Antibody changes at the surface of a DUF3088 protein

The target is a DUF3088 domain-containing protein from Pseudomonadota. The site combines its N-terminus, a loop rich in glycine, alanine and proline, the adjoining strands, and a helix near the C-terminus.

Target sequence: MSLSRDTLFIIKAPFEDRALEGTWFCTSCATMEGALLANPHWANRIDVRRSEFPRPRREIINLIGEGNQSMPVLVLAGGATPPADAKEFEGRYFLDEPKPITRYLAATYGGAGPHP

The binder is an antibody Fv, numbered sequentially along each chain. Starting design: VH: DVQLQESGPSLVKPSQTLSLTCSVTGDSQRSRLWSWIRKFPGNRLEYMGYVYIDEGSYYNPSLKSRISITRDTSKNQYYLDLNSVTTEDTATYYCANNNLDYWGQGTLVTVSA VL: DIVLTQSPATLSVTPGNSVSLSCRASQSIFDSLHWYQQKSHESPRLLIKAASDLQSGIPSRFSGSGSGTDFTLSINSVETEDFGMYFCQQSKSRHPTFGGGTKLEIK

All structures and outcomes here are computed, and none is confirmed by experiment. Binder residues are marked VH or VL; unmarked residues belong to the target.

Q: What does VH R32S do in CDR-H1?

A: VH Arg32 lies against Ala106 and Ala107, and hydrogen bonds to the backbone of Ala106 and Gly111. The mutant scores far below the starting design. It has no reliable predicted pose, but serine probably cannot replace arginine's long reach to the helix end.

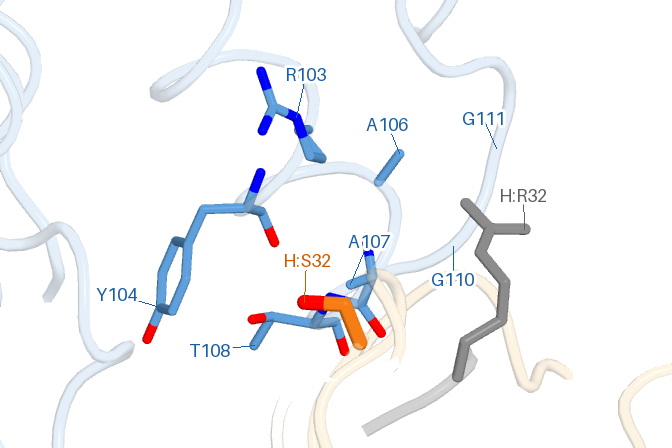
VH R32S overlaid on the earlier pose near Ala106, Ala107 and Gly111, with the old side chain gray, the new one orange and target residues blue. Only one of the repeated predictions is pictured each time, with dashes for its possible hydrogen bonds; a bond that most other predictions lack is treated as absent in the text.

Q: And the neighboring change, VH L33N?

A: VH Leu33 touches Ala107 and shares a main-chain hydrogen bond with it. The change is predicted to improve binding and is carried forward. Asparagine keeps both interactions and also contacts and hydrogen bonds to Thr108, so an amide seems to suit this polar spot on the helix.

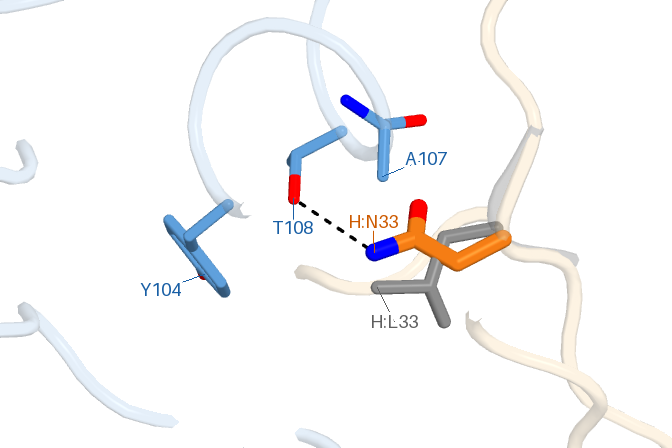
VH L33N beside Ala107 and Thr108.

Q: How does VH R32S fare with VH Asn33 present?

A: The arginine still touches Ala107 and bonds to the backbone of Ala106 and Gly111. This time the change is predicted to be tolerated, scoring about level with the best design so far, and is not kept. Serine retains only the main-chain bond to Ala107. The new bond from VH Asn33 may make the arginine dispensable.

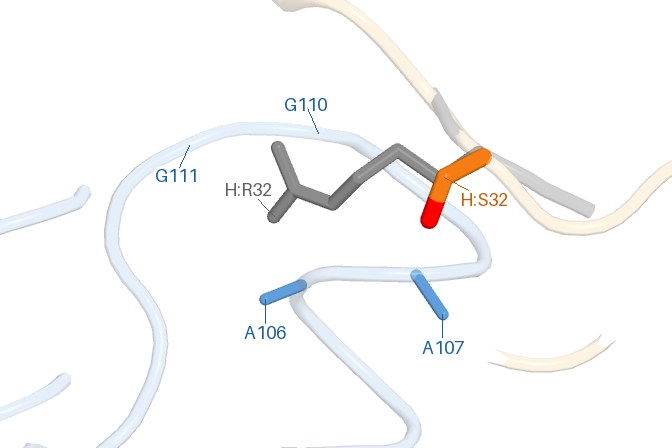
VH R32S near Ala106, Ala107 and Gly111.

Q: What comes of VL D53Q in CDR-L2?

A: VL Asp53 touches and hydrogen bonds to Ser4. The score hardly moves, and aspartate stays. Glutamine bonds to Ser2 instead, plausibly an even trade between serines.

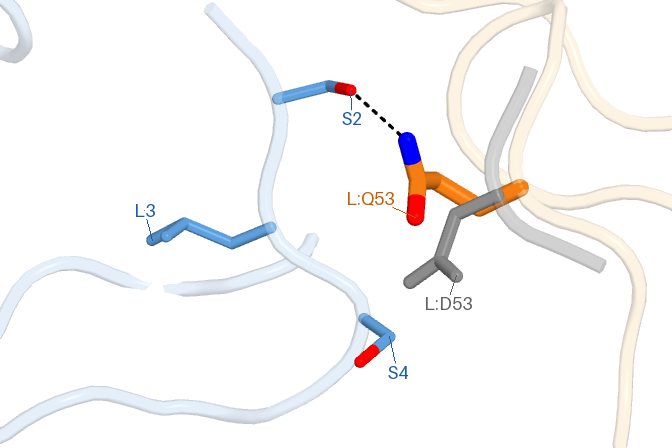
VL D53Q near Ser2 and Ser4.

Q: What about the framework change VL K49T?

A: VL Lys49 rests against Ser4 and Ala77 and hydrogen bonds to the Gly78 backbone. Threonine is predicted to impair binding. It only grazes Ser4, apparently too short to link the N-terminus and loop, and VH contacts around Thr81 rearrange.

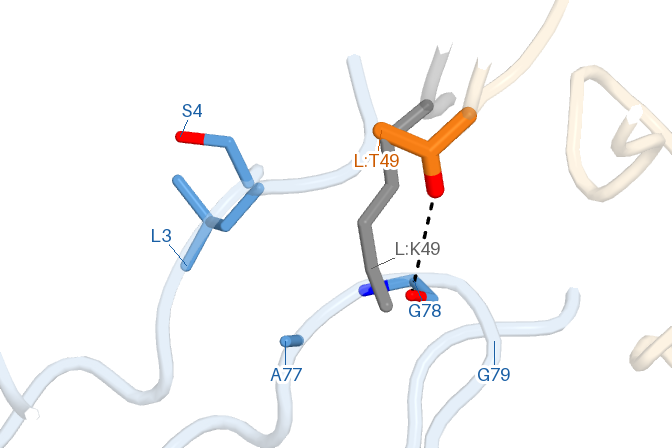
VL K49T near Ser4, Ala77 and Gly78.

Q: How does VL K49F compare?

A: An aromatic ring now replaces the lysine spanning Ser4, Ala77 and Gly78. This mutant scores far below the best design so far, and its pose is uncertain. Both replacements lack a flexible chain with an amine tip, which may be what the position needs.

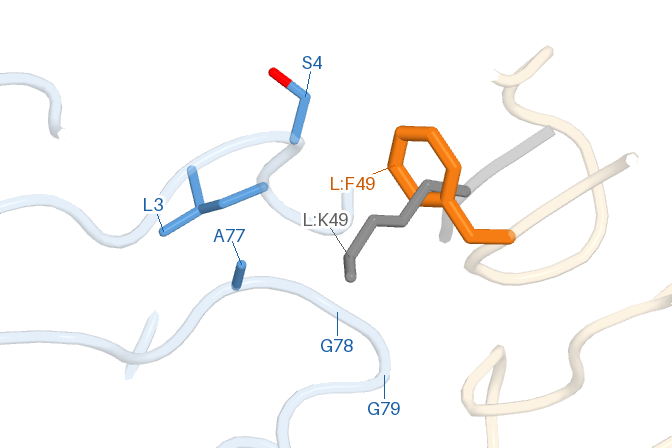
VL K49F near Ser4, Ala77 and Gly78.

Q: What follows from VL P96Y in CDR-L3?

A: VL Pro96 sits against Ala80. Tyrosine is predicted to be very damaging. No dependable pose emerges; the large ring may crowd the target loop, or losing proline may reshape CDR-L3.

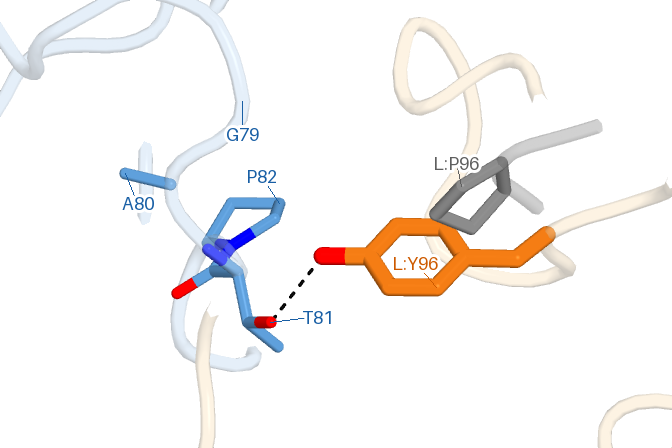
VL P96Y near Ala80 and Thr81.

Q: What is the effect of VH Q29I?

A: VH Gln29 hydrogen bonds to His41, touches Gly110 and makes a main-chain bond with Gly111. The mutant falls far below the best design so far. Its placement is unresolved, though a branched hydrocarbon plausibly fits this polar patch poorly.

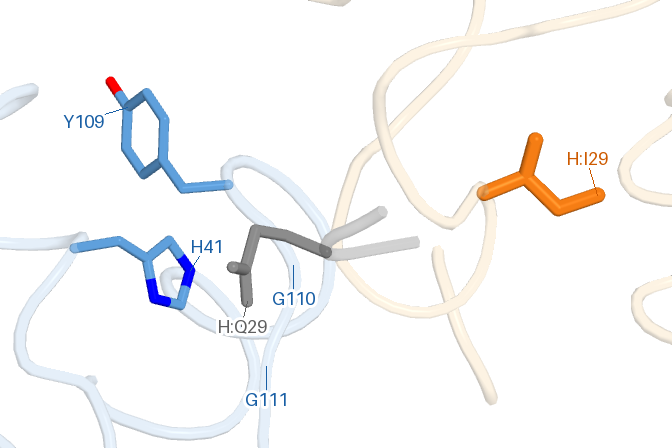
VH Q29I overlaid on the earlier pose near His41, Gly110 and Gly111.

Q: How does VL S91L turn out?

A: VL Ser91 lies against Gly78 and Gly79. Predicted binding is greatly impaired. Leucine touches the same glycines, but VH Tyr47 loses Ala80, VH Tyr50 loses its bond to Thr81, and VL Lys49 loses Ser4. The extra bulk probably displaces the loop.

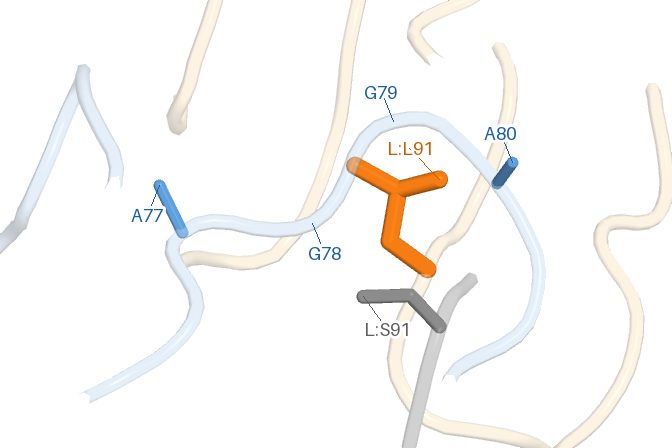
VL S91L against Gly78 and Gly79.

Q: What happens with VH N98G in CDR-H3?

A: VH Asn98 hydrogen bonds to Tyr104 and, through its main chain, to Ala80. The change is predicted to be highly damaging. Glycine just brushes Ala80, and the bond between VH Asn33 and Thr108 disappears too. The asparagine seems to tie the target's loop and helix to the binder together.

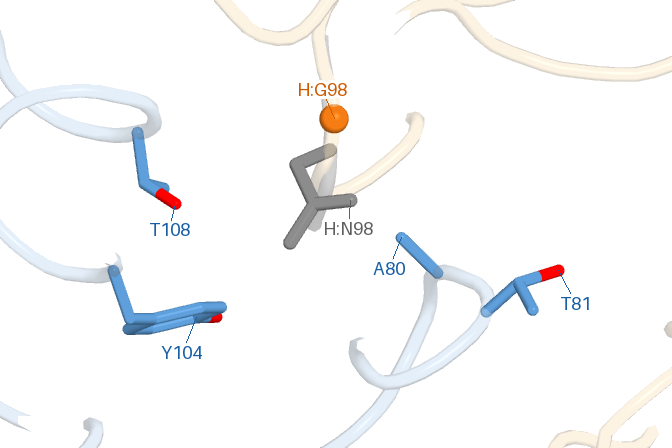
VH N98G near Ala80, Tyr104 and Thr108.

Q: Where does VH Y52R in CDR-H2 lead?

A: VH Tyr52 nestles against Pro83 and Tyr104. Arginine scores far below it and gives no trustworthy pose. A ring likely suits those nonpolar surfaces better, and a positive charge could be repelled by nearby Arg103.

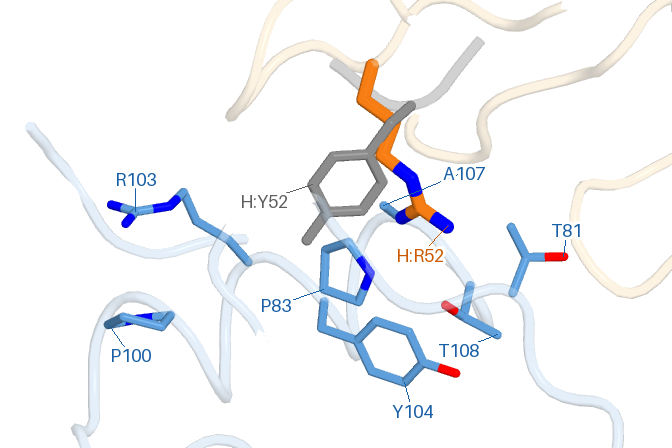
VH Y52R near Pro83, Arg103 and Tyr104.

Q: What does VL A50I do in CDR-L2?

A: VL Ala50 touches only Ser2. The mutant scores far above the best design so far and takes its place. Isoleucine reaches Ser2, Leu3 and Gly78, probably filling a gap between the N-terminus and loop. Meanwhile VH Asn98 gains contacts with Thr81, as VH Tyr47 and VH Tyr58 lose their hold on the loop.

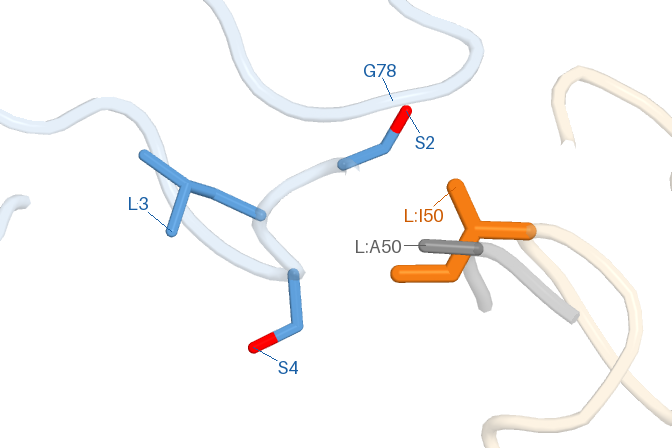
VL A50I near Ser2, Leu3 and Gly78.

Q: What about VL R94F in CDR-L3?

A: VL Arg94 hydrogen bonds to the backbone of Pro83 and Ala86, and lies along Tyr93, to which its main chain also bonds. The change is predicted to impair binding severely. Phenylalanine touches Pro82, Pro83 and Ala84 but makes none of those bonds, suggesting that nonpolar contact cannot replace them.

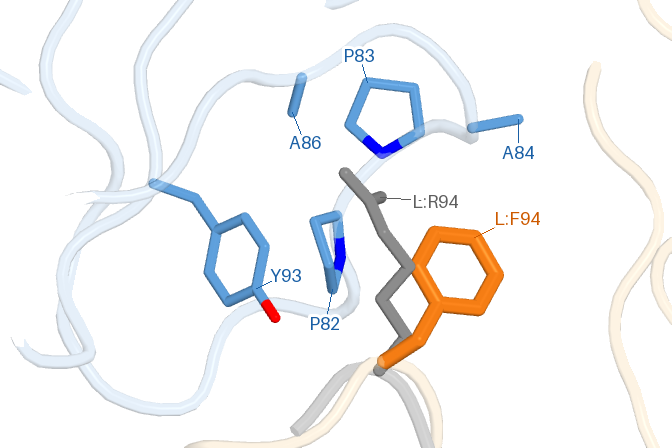
VL R94F near Pro83, Ala86 and Tyr93.

Q: How does the isomeric swap VL I50L fare?

A: VL Ile50 contacts Ser2, Leu3 and Gly78. Leucine scores far below it. Contact with Leu3 is lost, as are those of VH Asn33 with Thr108 and VL Lys49 with Ser4. Where the side chain branches appears to matter, since the size is unchanged.

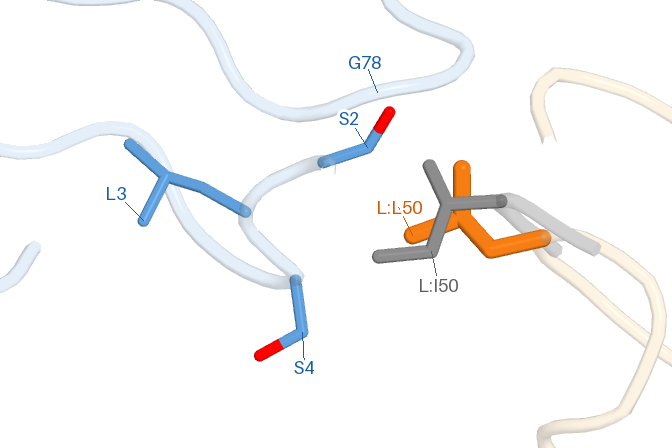
VL I50L near Ser2, Leu3 and Gly78.

Q: And VL I50N?

A: An amide replaces the isoleucine lying against Ser2, Leu3 and Gly78. This is predicted to be damaging, though less so than leucine. Asparagine keeps Ser2 and hydrogen bonds to the Leu3 backbone, perhaps partial compensation, but it loses Gly78, and VH Asn33 again loses Thr108.

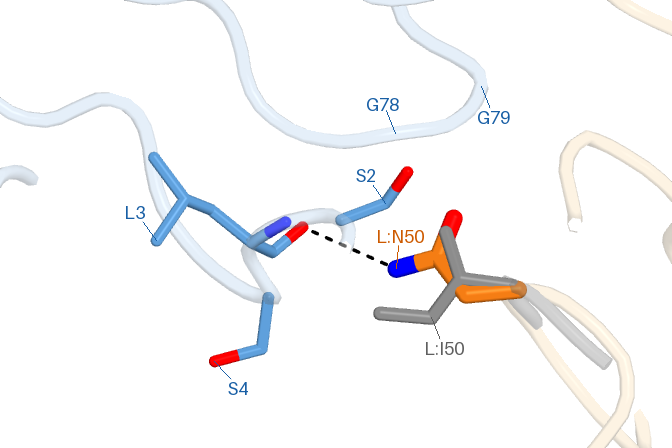
VL I50N near Ser2, Leu3 and Gly78.

Q: What comes of VL F30H in CDR-L1?

A: VL Phe30 leans on Glu90. The mutant scores below the best design so far. Histidine touches the same residue, so the contacts do not explain the drop.

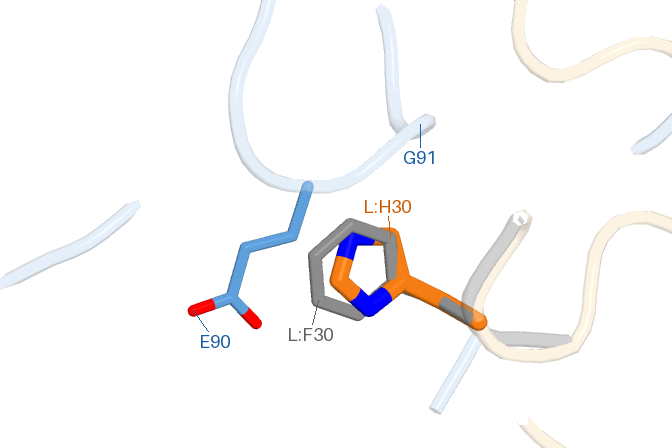
VL F30H beside Glu90.

Q: What is the effect of VH Y50F in CDR-H2?

A: VH Tyr50 touches Thr81 and hydrogen bonds to the Pro82 backbone. Removing its hydroxyl is predicted to impair binding. Phenylalanine contacts both residues but cannot form the bond, the likely cause.

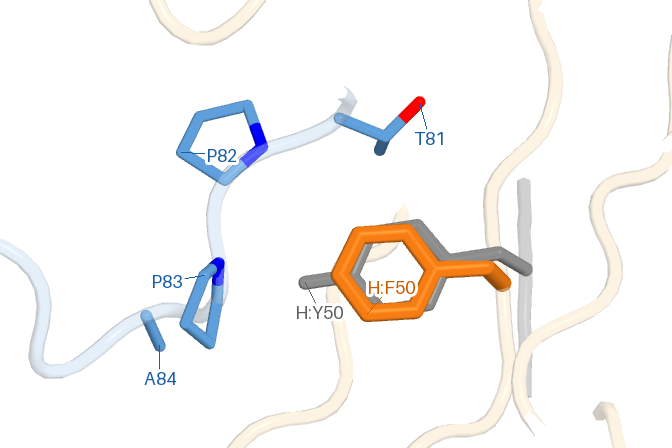
VH Y50F near Thr81 and Pro82.

Q: How does VH N99D in CDR-H3 turn out?

A: VH Asn99 rests on Ala80. Aspartate scores below it and makes only faint contact with Gly79 and Ala80. A negative charge may be unwelcome beside this uncharged stretch of loop.

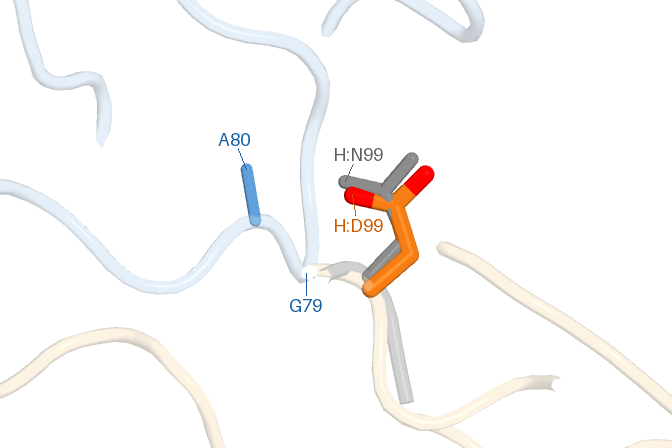
VH N99D near Gly79 and Ala80.

The best design overall carries VH L33N and VL A50I. It scores far above the start, with a confidently predicted interface.

Final sequence: VH: DVQLQESGPSLVKPSQTLSLTCSVTGDSQRSRNWSWIRKFPGNRLEYMGYVYIDEGSYYNPSLKSRISITRDTSKNQYYLDLNSVTTEDTATYYCANNNLDYWGQGTLVTVSA VL: DIVLTQSPATLSVTPGNSVSLSCRASQSIFDSLHWYQQKSHESPRLLIKIASDLQSGIPSRFSGSGSGTDFTLSINSVETEDFGMYFCQQSKSRHPTFGGGTKLEIK

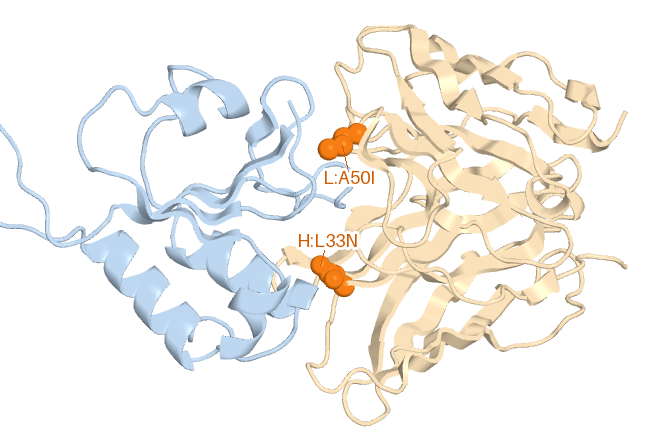
The final complex, with the target pale blue, the binder pale orange and the side chains at VH L33N and VL A50I as orange spheres.

Q: What does this target want from a binder?

A: The predictions favor a hold on the N-terminus, loop and helix together. At the N-terminus, they favor VL Ile50 against Ser2, Leu3 and Gly78, with long, polar VL Lys49 beside it. Along the loop, they favor hydrogen bond donors, VL Arg94 and VH Tyr50, and compact VL Ser91 and VL Pro96. Around the helix, they favor amides at VH Gln29, VH Asn33 and VH Asn98, and the ring of VH Tyr52. VL Phe30 is preferred to histidine near Glu90.

VL Asp53 tolerates glutamine, while VH Arg32 tolerates serine only once VH Asn33 is present. The predictions argue against bulk beside Gly78 to Ala80 from CDR-L3, an acid at VH Asn99, arginine at VH Tyr52, leucine or asparagine at VL Ile50, and nonpolar replacements for side chains that bond to the target's backbone.